Interviewer: The target is a bacterial BrnT family toxin, and the binder is a nanobody, numbered sequentially along its chain.

Target sequence: MTGLRGKRWYFFVWDDDNEFHLSEHGVRFWEAEEVFFNPYVITPNKKKHGPNRYRIDGKTNGGRRLRLIFEDLGSSTARIITGWDL

Starting nanobody: QVQLVESGGGLVQPGGSLRLSCAASGSISNILLVGWYRQAPGEQRESVASMFSNGNTDYADSVKGRFTISRDNAKNTVALQMNSLKPEDTAVYYCHAIVRRGRENSEYWGQGTQVTVSS

Predicted structure:
């Protein structure tokens, strides 16, 4: 995976739009962030979804399995766009 | 504010062992992750070992089976046991923590401790 090797995300950008999109699937912002602090798998997004968008599969601290779509903003920062239960 | 202080670095022969320790103090009520990074001269700082708040661990491929991260929550310390050391492990090792503060996360680093593996 070019561009993502060795990367970690610790900081997240939230606004009314992405928080709302997650809430439509019953996903709280802190649950989405937790995925990045537990074991996960990242796959590249297809070009039709935009260049810097990636798919991450993982678990919340409570064991809830989620798939998230996020944008890598650099400097260990991500913008989570949407997500849902697996 | 969080302060992280490393100890335990030094000079060791290949095949030897060292144990690094990191003491955390300050406002540490909501730690999301603690761990160790290292940086060799001229290289980017890289993650070595991490421990998440639920106790799960993650290791760089180059250290799996040789390094073990552990923590003592009562003393707010994190340790890195480094066995079967190789010259390639020579680096400054930094303690690292991510702490949640409200809706934002804060990152903290220690000052670093030198580990030198040479024959």
């Amino acid at each position: 995976m070019t561009g993502l090797r060795g990367k970690r995300w610790y900081f997240f950008v939230w606004d009314d739009d992405n928080e709302f999109h997650l809430s439509e699937h019953g996903v709280r912002f802190w649950e989405a962030e937790e995925v990045f602090f537990n074991p996960y798998v990242i796959t590249p997004n297809k070009k039709k979804h935009g260049p810097n968008r990636y798919r991450i599969d993982g678990k919340t601290n409570g064991g809830r399995r989620l798939r998230l779509i996020f944008e890598d903003l650099g400097s260990s920062t991500a913008r989570i766009i949407t997500g849902w239960d697996l | 504010q969080v302060q992280l202080v490393e100890s335990g670095g030094g000079l060791v022969q290949p095949g030897g062992s060292l144990r690094l320790s990191c003491a955390a103090s300050g406002s540490i009520s909501n730690i999301l992750l603690v761990g160790w990074y290292r940086q060799a001269p001229g290289e980017q700082r890289e993650s070595v070992a991490s421990m998440f708040s639920n106790g799960n661990t993650d290791y760089a491929d180059s250290v799996k089976g040789r390094f073990t991260i552990s923590r003592d929550n009562a003393k707010n310390t994190v340790a890195l046991q480094m066995n079967s050391l190789k010259p390639e492990d020579t680096a400054v090792y930094y303690c690292h923590a991510i702490v949640r503060r409200g809706r934002e996360n804060s990152e903290y680093w220690g000052q670093g401790t030198q580990v030198t593996v040479s024959s």

Designer: All the structures and outcomes here are computed predictions, untested by experiment.

Interviewer: The first round is L33R/D58S. Is this variant predicted to be a stronger binder than the parent sequence, our best design so far?

Designer: No, far weaker, with no reliable bound pose. In the parent, CDR1's Leu33 rests against target Phe37, and CDR2's Asp58 forms a salt bridge with target Arg8. The edits put a charge at a hydrophobic contact and remove one from an ion pair, so either could be responsible.

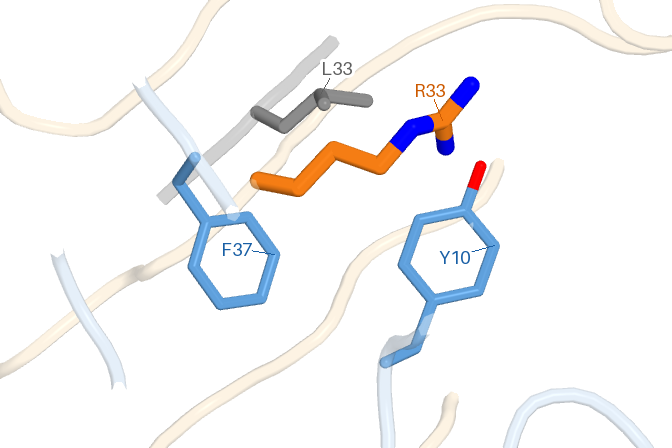
L33R near target Tyr10 and Phe37, with the old side chain gray, the new one orange and target residues blue. In every panel, a dashed line is a polar contact in that particular model; only those that persist from model to model count as bonds in the text.

Interviewer: Is F52I/E107Q expected to make it a weaker binder?

Designer: Yes, much weaker, and again the pose is uncertain. Phe52 in CDR2 lies against target Phe37, Asn38 and Pro39, while Glu107 in CDR3 touches target Phe11. Losing the broad aromatic ring may matter, but I can't separate that from neutralising the glutamate.

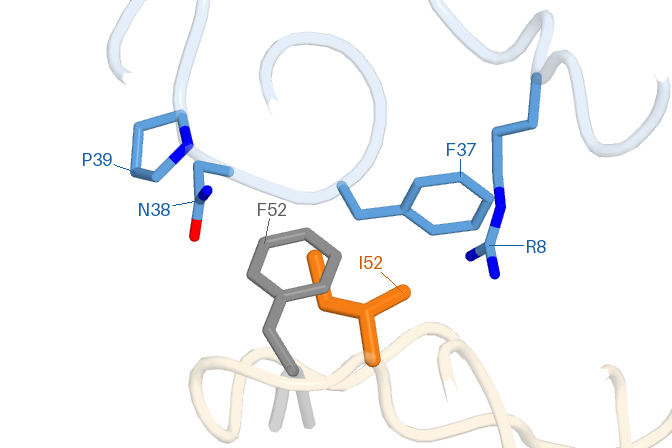
F52I with target Arg8, Phe37, Asn38 and Pro39.

Interviewer: Would you expect R100Q to destabilise the complex?

Designer: No, stability likely stays about the same. CDR3's Arg100 forms a salt bridge with target Glu33, which glutamine only grazes. Elsewhere, binder Leu33 shifts from target Phe37 to Tyr10, binder Asn105 gains target Phe11, and binder Phe52 loses target Asn38 and Pro39. The bridge seems dispensable, but with no gain, we keep arginine.

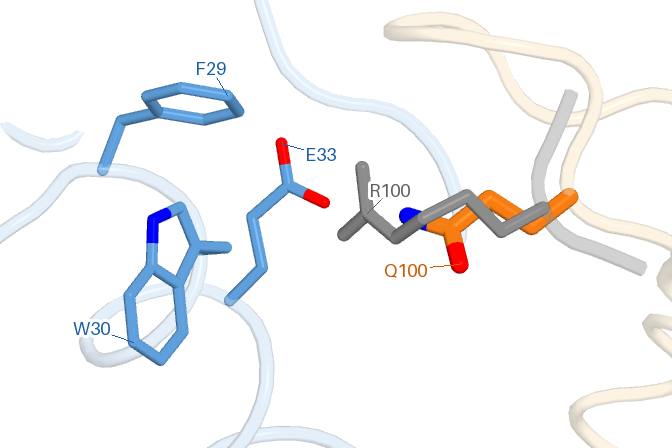
R100Q with target Phe29, Trp30 and Glu33.

Interviewer: Is the R103H variant predicted to bind more tightly than the parent sequence?

Designer: No, about as tightly. Arg103 in CDR3 pairs with target Glu19 and leans on target Phe29. Histidine hydrogen-bonds to that glutamate instead, keeps the phenylalanine contact and adds target Trp14. It looks like an even trade, and arginine stays.

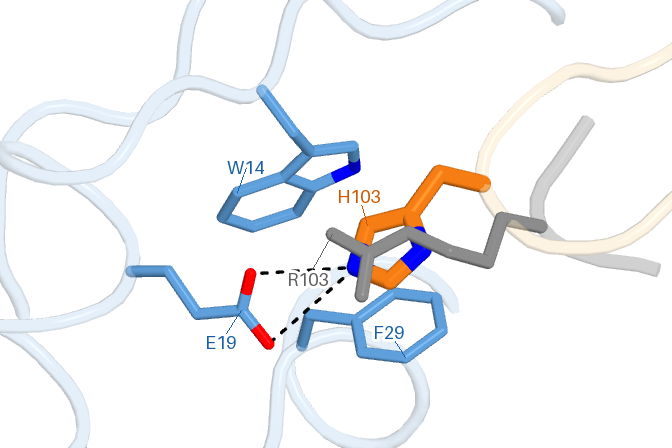
R103H with target Trp14, Glu19 and Phe29.

Interviewer: Is N56H a predicted improvement for binding?

Designer: Yes, an improvement, and it becomes the parent sequence. This CDR2 position touches target Pro39 before and after, but a flat ring may cover proline better than a small amide does. Binder Asn105 also gains target Phe11, while binder Phe52 lets go of Pro39, so the benefit may not be purely local.

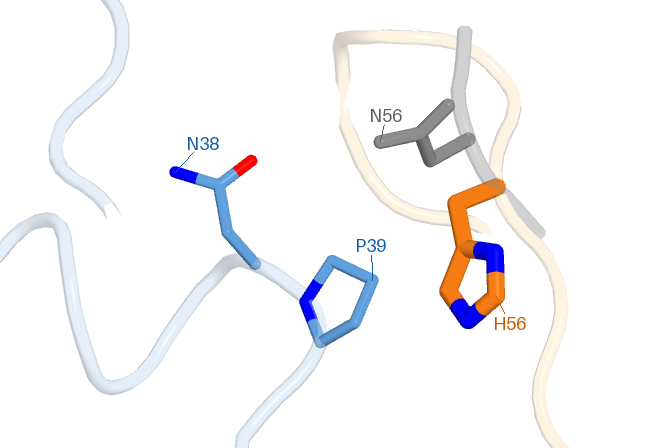
N56H with target Asn38 and Pro39.

Interviewer: How would you categorise N54M: affinity-enhancing, affinity-reducing or affinity-neutral?

Designer: Affinity-enhancing in the prediction, so we carry it forward. Asn54 in CDR2 hydrogen-bonds to target Asn38. Methionine gives that up and settles against target Asn61. I infer that a longer, flexible side chain gains more from packing than the original gets from a hydrogen bond, for which water can compete.

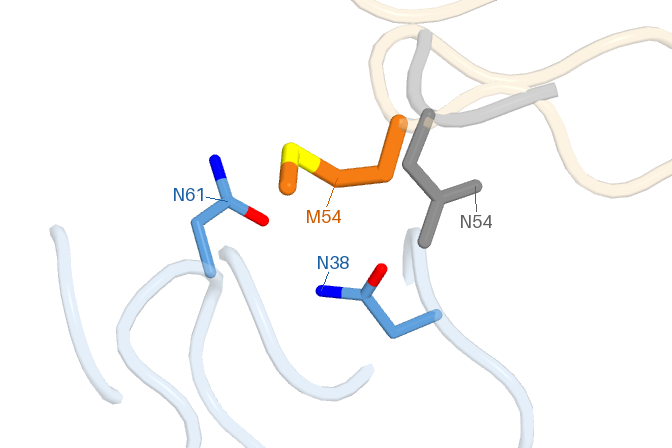
N54M with target Asn38 and Asn61.

Interviewer: Is the I98V variant computed to be stronger than the parent sequence?

Designer: No, roughly equivalent. Both isoleucine and valine at this CDR3 position sit against target Tyr10 and Phe37. The extra carbon seems to add little to the packing, and Ile98 remains.

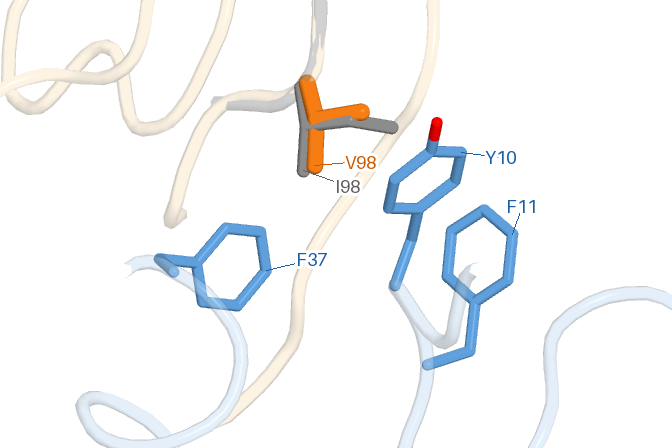
I98V with target Tyr10, Phe11 and Phe37.

Interviewer: Does R103G weaken the predicted binding?

Designer: Yes, greatly, leaving no dependable pose. Glycine has no side chain to pair with target Glu19 or cover target Phe29, whereas histidine reaches both. It may also make CDR3 more flexible and costlier to hold in place.

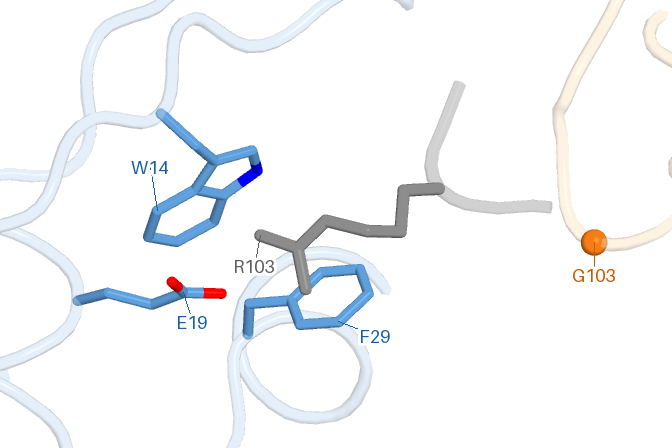
R103G overlaid on the parent's pose, with target Trp14, Glu19 and Phe29.

Interviewer: Would you expect N105Y to destabilise the complex?

Designer: Yes, it is likely severely destabilised, and no convincing pose emerges. CDR3's Asn105 hydrogen-bonds to the backbone of target Tyr10 and touches target Phe11. A compact amide suits a close approach to the main chain, and tyrosine is probably too bulky to take its place.

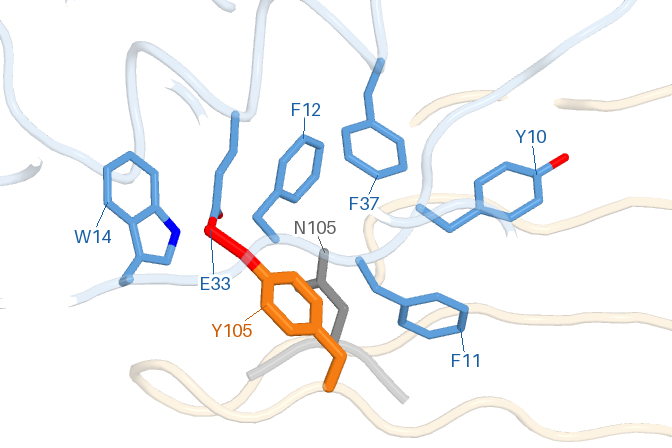
N105Y with target residues including Tyr10, Phe11 and Phe12.

Interviewer: Should the D58N variant bind more tightly than the parent sequence?

Designer: No, it's predicted to bind far less tightly. The salt bridge from binder Asp58 to target Arg8 dwindles to a glancing contact. Asparagine is nearly the same size and shape, which points to the negative charge as the important feature.

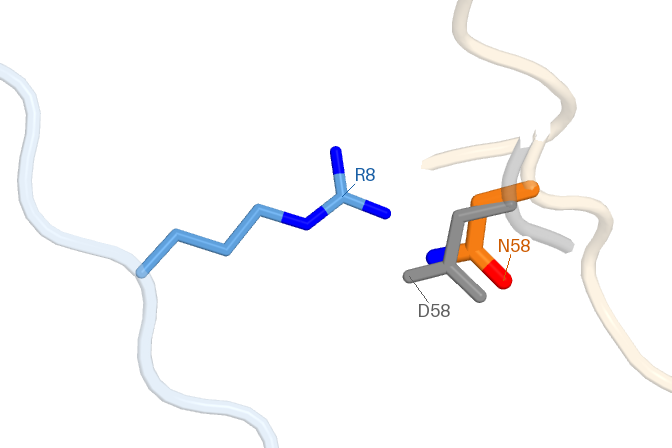
D58N with target Arg8.

Interviewer: Is L32F an improvement for binding?

Designer: No, it's predicted to be a big step backward. Both leucine and phenylalanine at this CDR1 position contact target Phe37, so the contacts don't explain the drop. The larger, rigid ring may fit less comfortably.

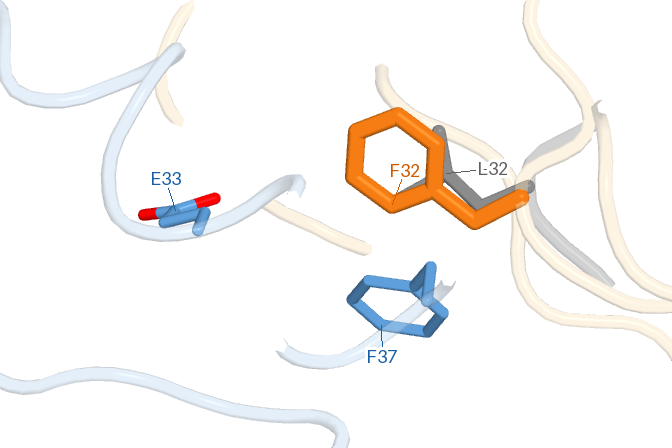
L32F with target Glu33 and Phe37.

Interviewer: How would you categorise the predicted effect of L33V/H56Y on affinity?

Designer: Affinity-enhancing, and both edits enter the parent sequence. Binder Leu33 by now rests on target Tyr10, as does valine. Binder Tyr56 keeps histidine's contact with target Pro39 and extends to Asn38, although binder Ile98 loses target Phe37. Broader coverage of that target loop could help, but neither edit can be credited alone.

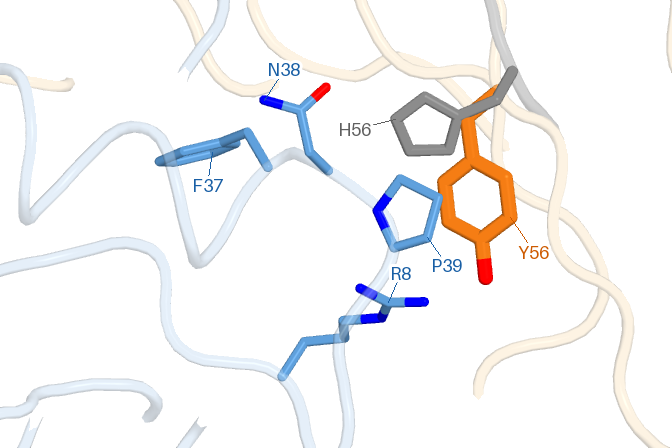
H56Y with target Arg8, Phe37, Asn38 and Pro39.

Interviewer: Is D58N/R103V expected to be stronger than the parent sequence?

Designer: No, far weaker, without a trustworthy pose. The edits remove the charges that pair with target Arg8 and Glu19, and shorten the side chain lying on target Phe29. D58N alone is very damaging in the earlier parent, so this says little about valine at binder position 103.

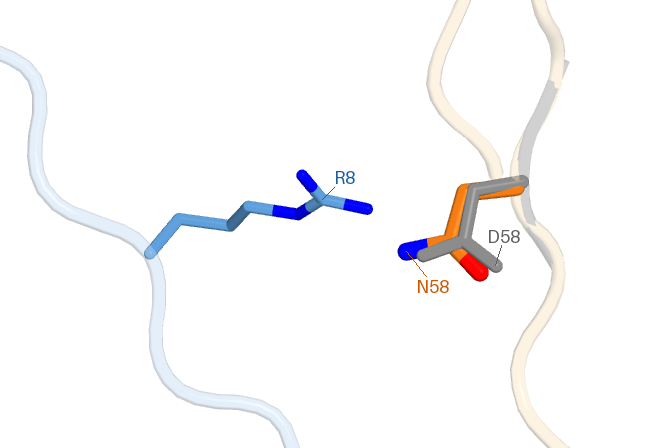
D58N overlaid on the parent's pose, with target Arg8.

Interviewer: Does M54A make it a weaker binder?

Designer: Yes, weaker in the prediction. Binder Met54 reaches target Asn61, while alanine only brushes target Asn38. Together with the asparagine result, this suggests that methionine helps through its reach, beyond simply replacing a polar group.

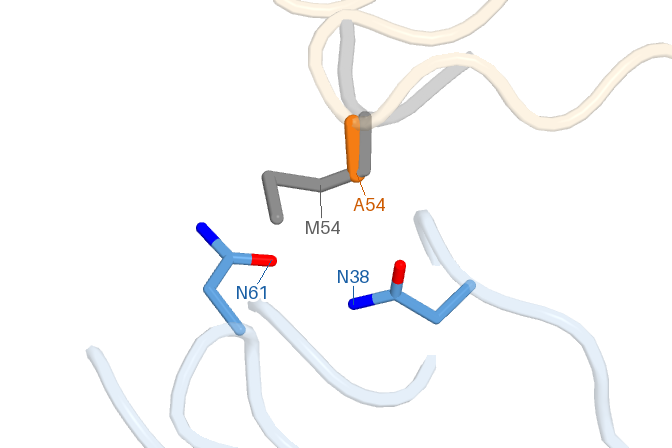
M54A with target Asn38 and Asn61.

Interviewer: Would you expect I98V to destabilise the complex in the current parent sequence?

Designer: No, stability is likely much the same. Binder Ile98 now contacts just target Tyr10, and valine does too. Either branched hydrophobic side chain appears sufficient, so isoleucine stays.

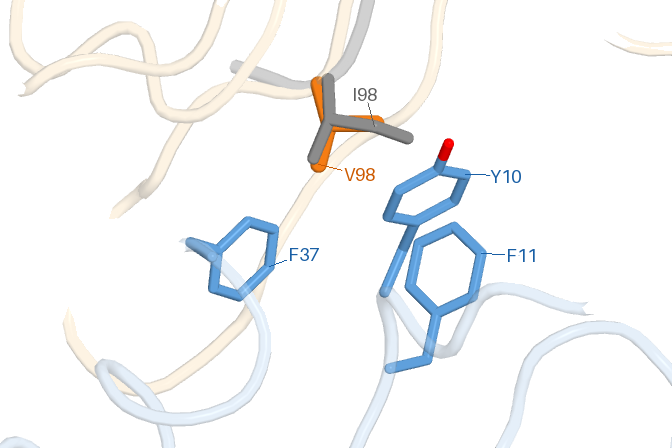
I98V in the updated parent, with target Tyr10, Phe11 and Phe37.

Interviewer: Is the F52L variant modelled to bind more tightly?

Designer: No, much less tightly. Binder Phe52 now spans target Arg8 and Phe37. Leucine keeps Phe37 and picks up target Asn38 but loses Arg8, while binder Tyr56 loses Asn38. An aromatic face can interact favorably with arginine's positive charge, which leucine cannot match. That may also bear on F52I/E107Q.

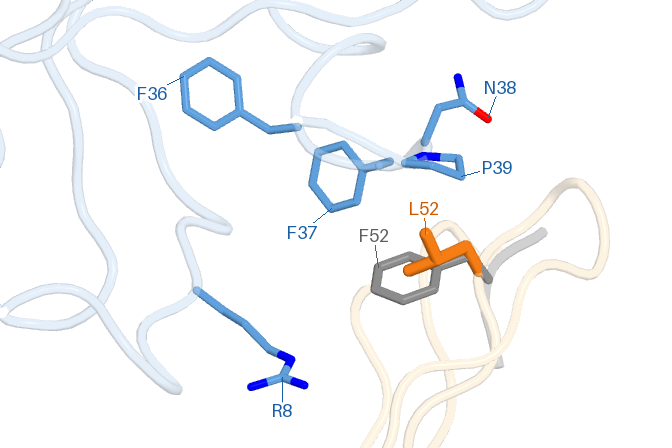
F52L with target Arg8, Phe36, Phe37, Asn38 and Pro39.

Interviewer: Is I98V/V99L a predicted improvement over the parent sequence?

Designer: No, it's on par, and neither edit is kept. Binder Val98 again preserves the contact with target Tyr10. Its CDR3 neighbour at 99 has no lasting target contact as valine or leucine, which probably explains the tolerance.

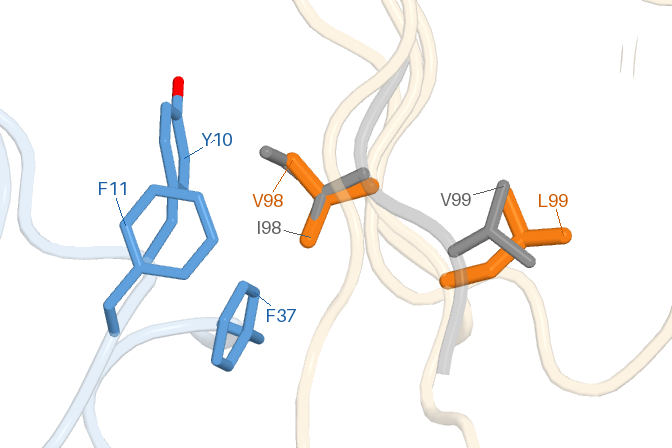
I98V/V99L with target Tyr10, Phe11 and Phe37.

Interviewer: How would you categorise R103L?

Designer: Approximately affinity-neutral in the prediction, so arginine remains. Leucine gives up the salt bridge to target Glu19 but still lies against target Phe29. Arginine, histidine and leucine all touch that ring and fare alike, while glycine fares far worse. I infer that having a substantial side chain there matters more than charge.

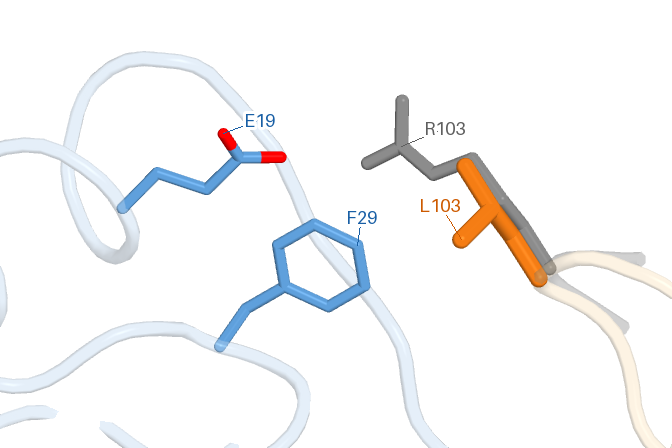
R103L with target Glu19 and Phe29.

Interviewer: Which design comes out best overall?

Designer: The one from round twelve, carrying L33V/N54M/N56Y. It is predicted to bind far better than the starting nanobody, and its interface is modelled with confidence.

Final sequence: QVQLVESGGGLVQPGGSLRLSCAASGSISNILVVGWYRQAPGEQRESVASMFSMGYTDYADSVKGRFTISRDNAKNTVALQMNSLKPEDTAVYYCHAIVRRGRENSEYWGQGTQVTVSS

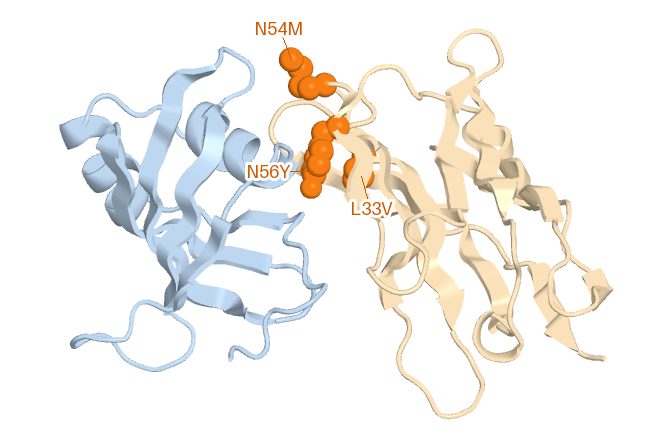
The whole final complex, with the target pale blue, the binder pale orange and the side chains that differ from the start as orange spheres.

Interviewer: What does this target want from a binder?

Designer: The predictions favor a negative charge at binder 58 and an aromatic ring at 52, both meeting target Arg8, with the ring also against target Phe37. Nearby, they favor a long, flexible side chain at binder 54 to reach target Asn61, and a ring at 56 over target Pro39.

Around target Tyr10 and Phe37, moderate hydrophobic side chains suit the binder: leucine at 32, leucine or valine at 33, and isoleucine or valine at 98. Binder 105 favors the compact asparagine that bonds to the target backbone, and 103 needs enough side chain to cover target Phe29. The salt bridges from binder 100 and 103 each appear optional.

Binder Tyr37 and His96 also meet target Tyr10, binder Asp61 pairs with target Arg5, and binder Glu107 touches target Phe11, but no round isolates their contributions.

On the binder, the predictions argue against neutralising Asp58, replacing the ring at 52, shrinking 54 to alanine or 103 to glycine, and putting bulky aromatics at 32 or 105.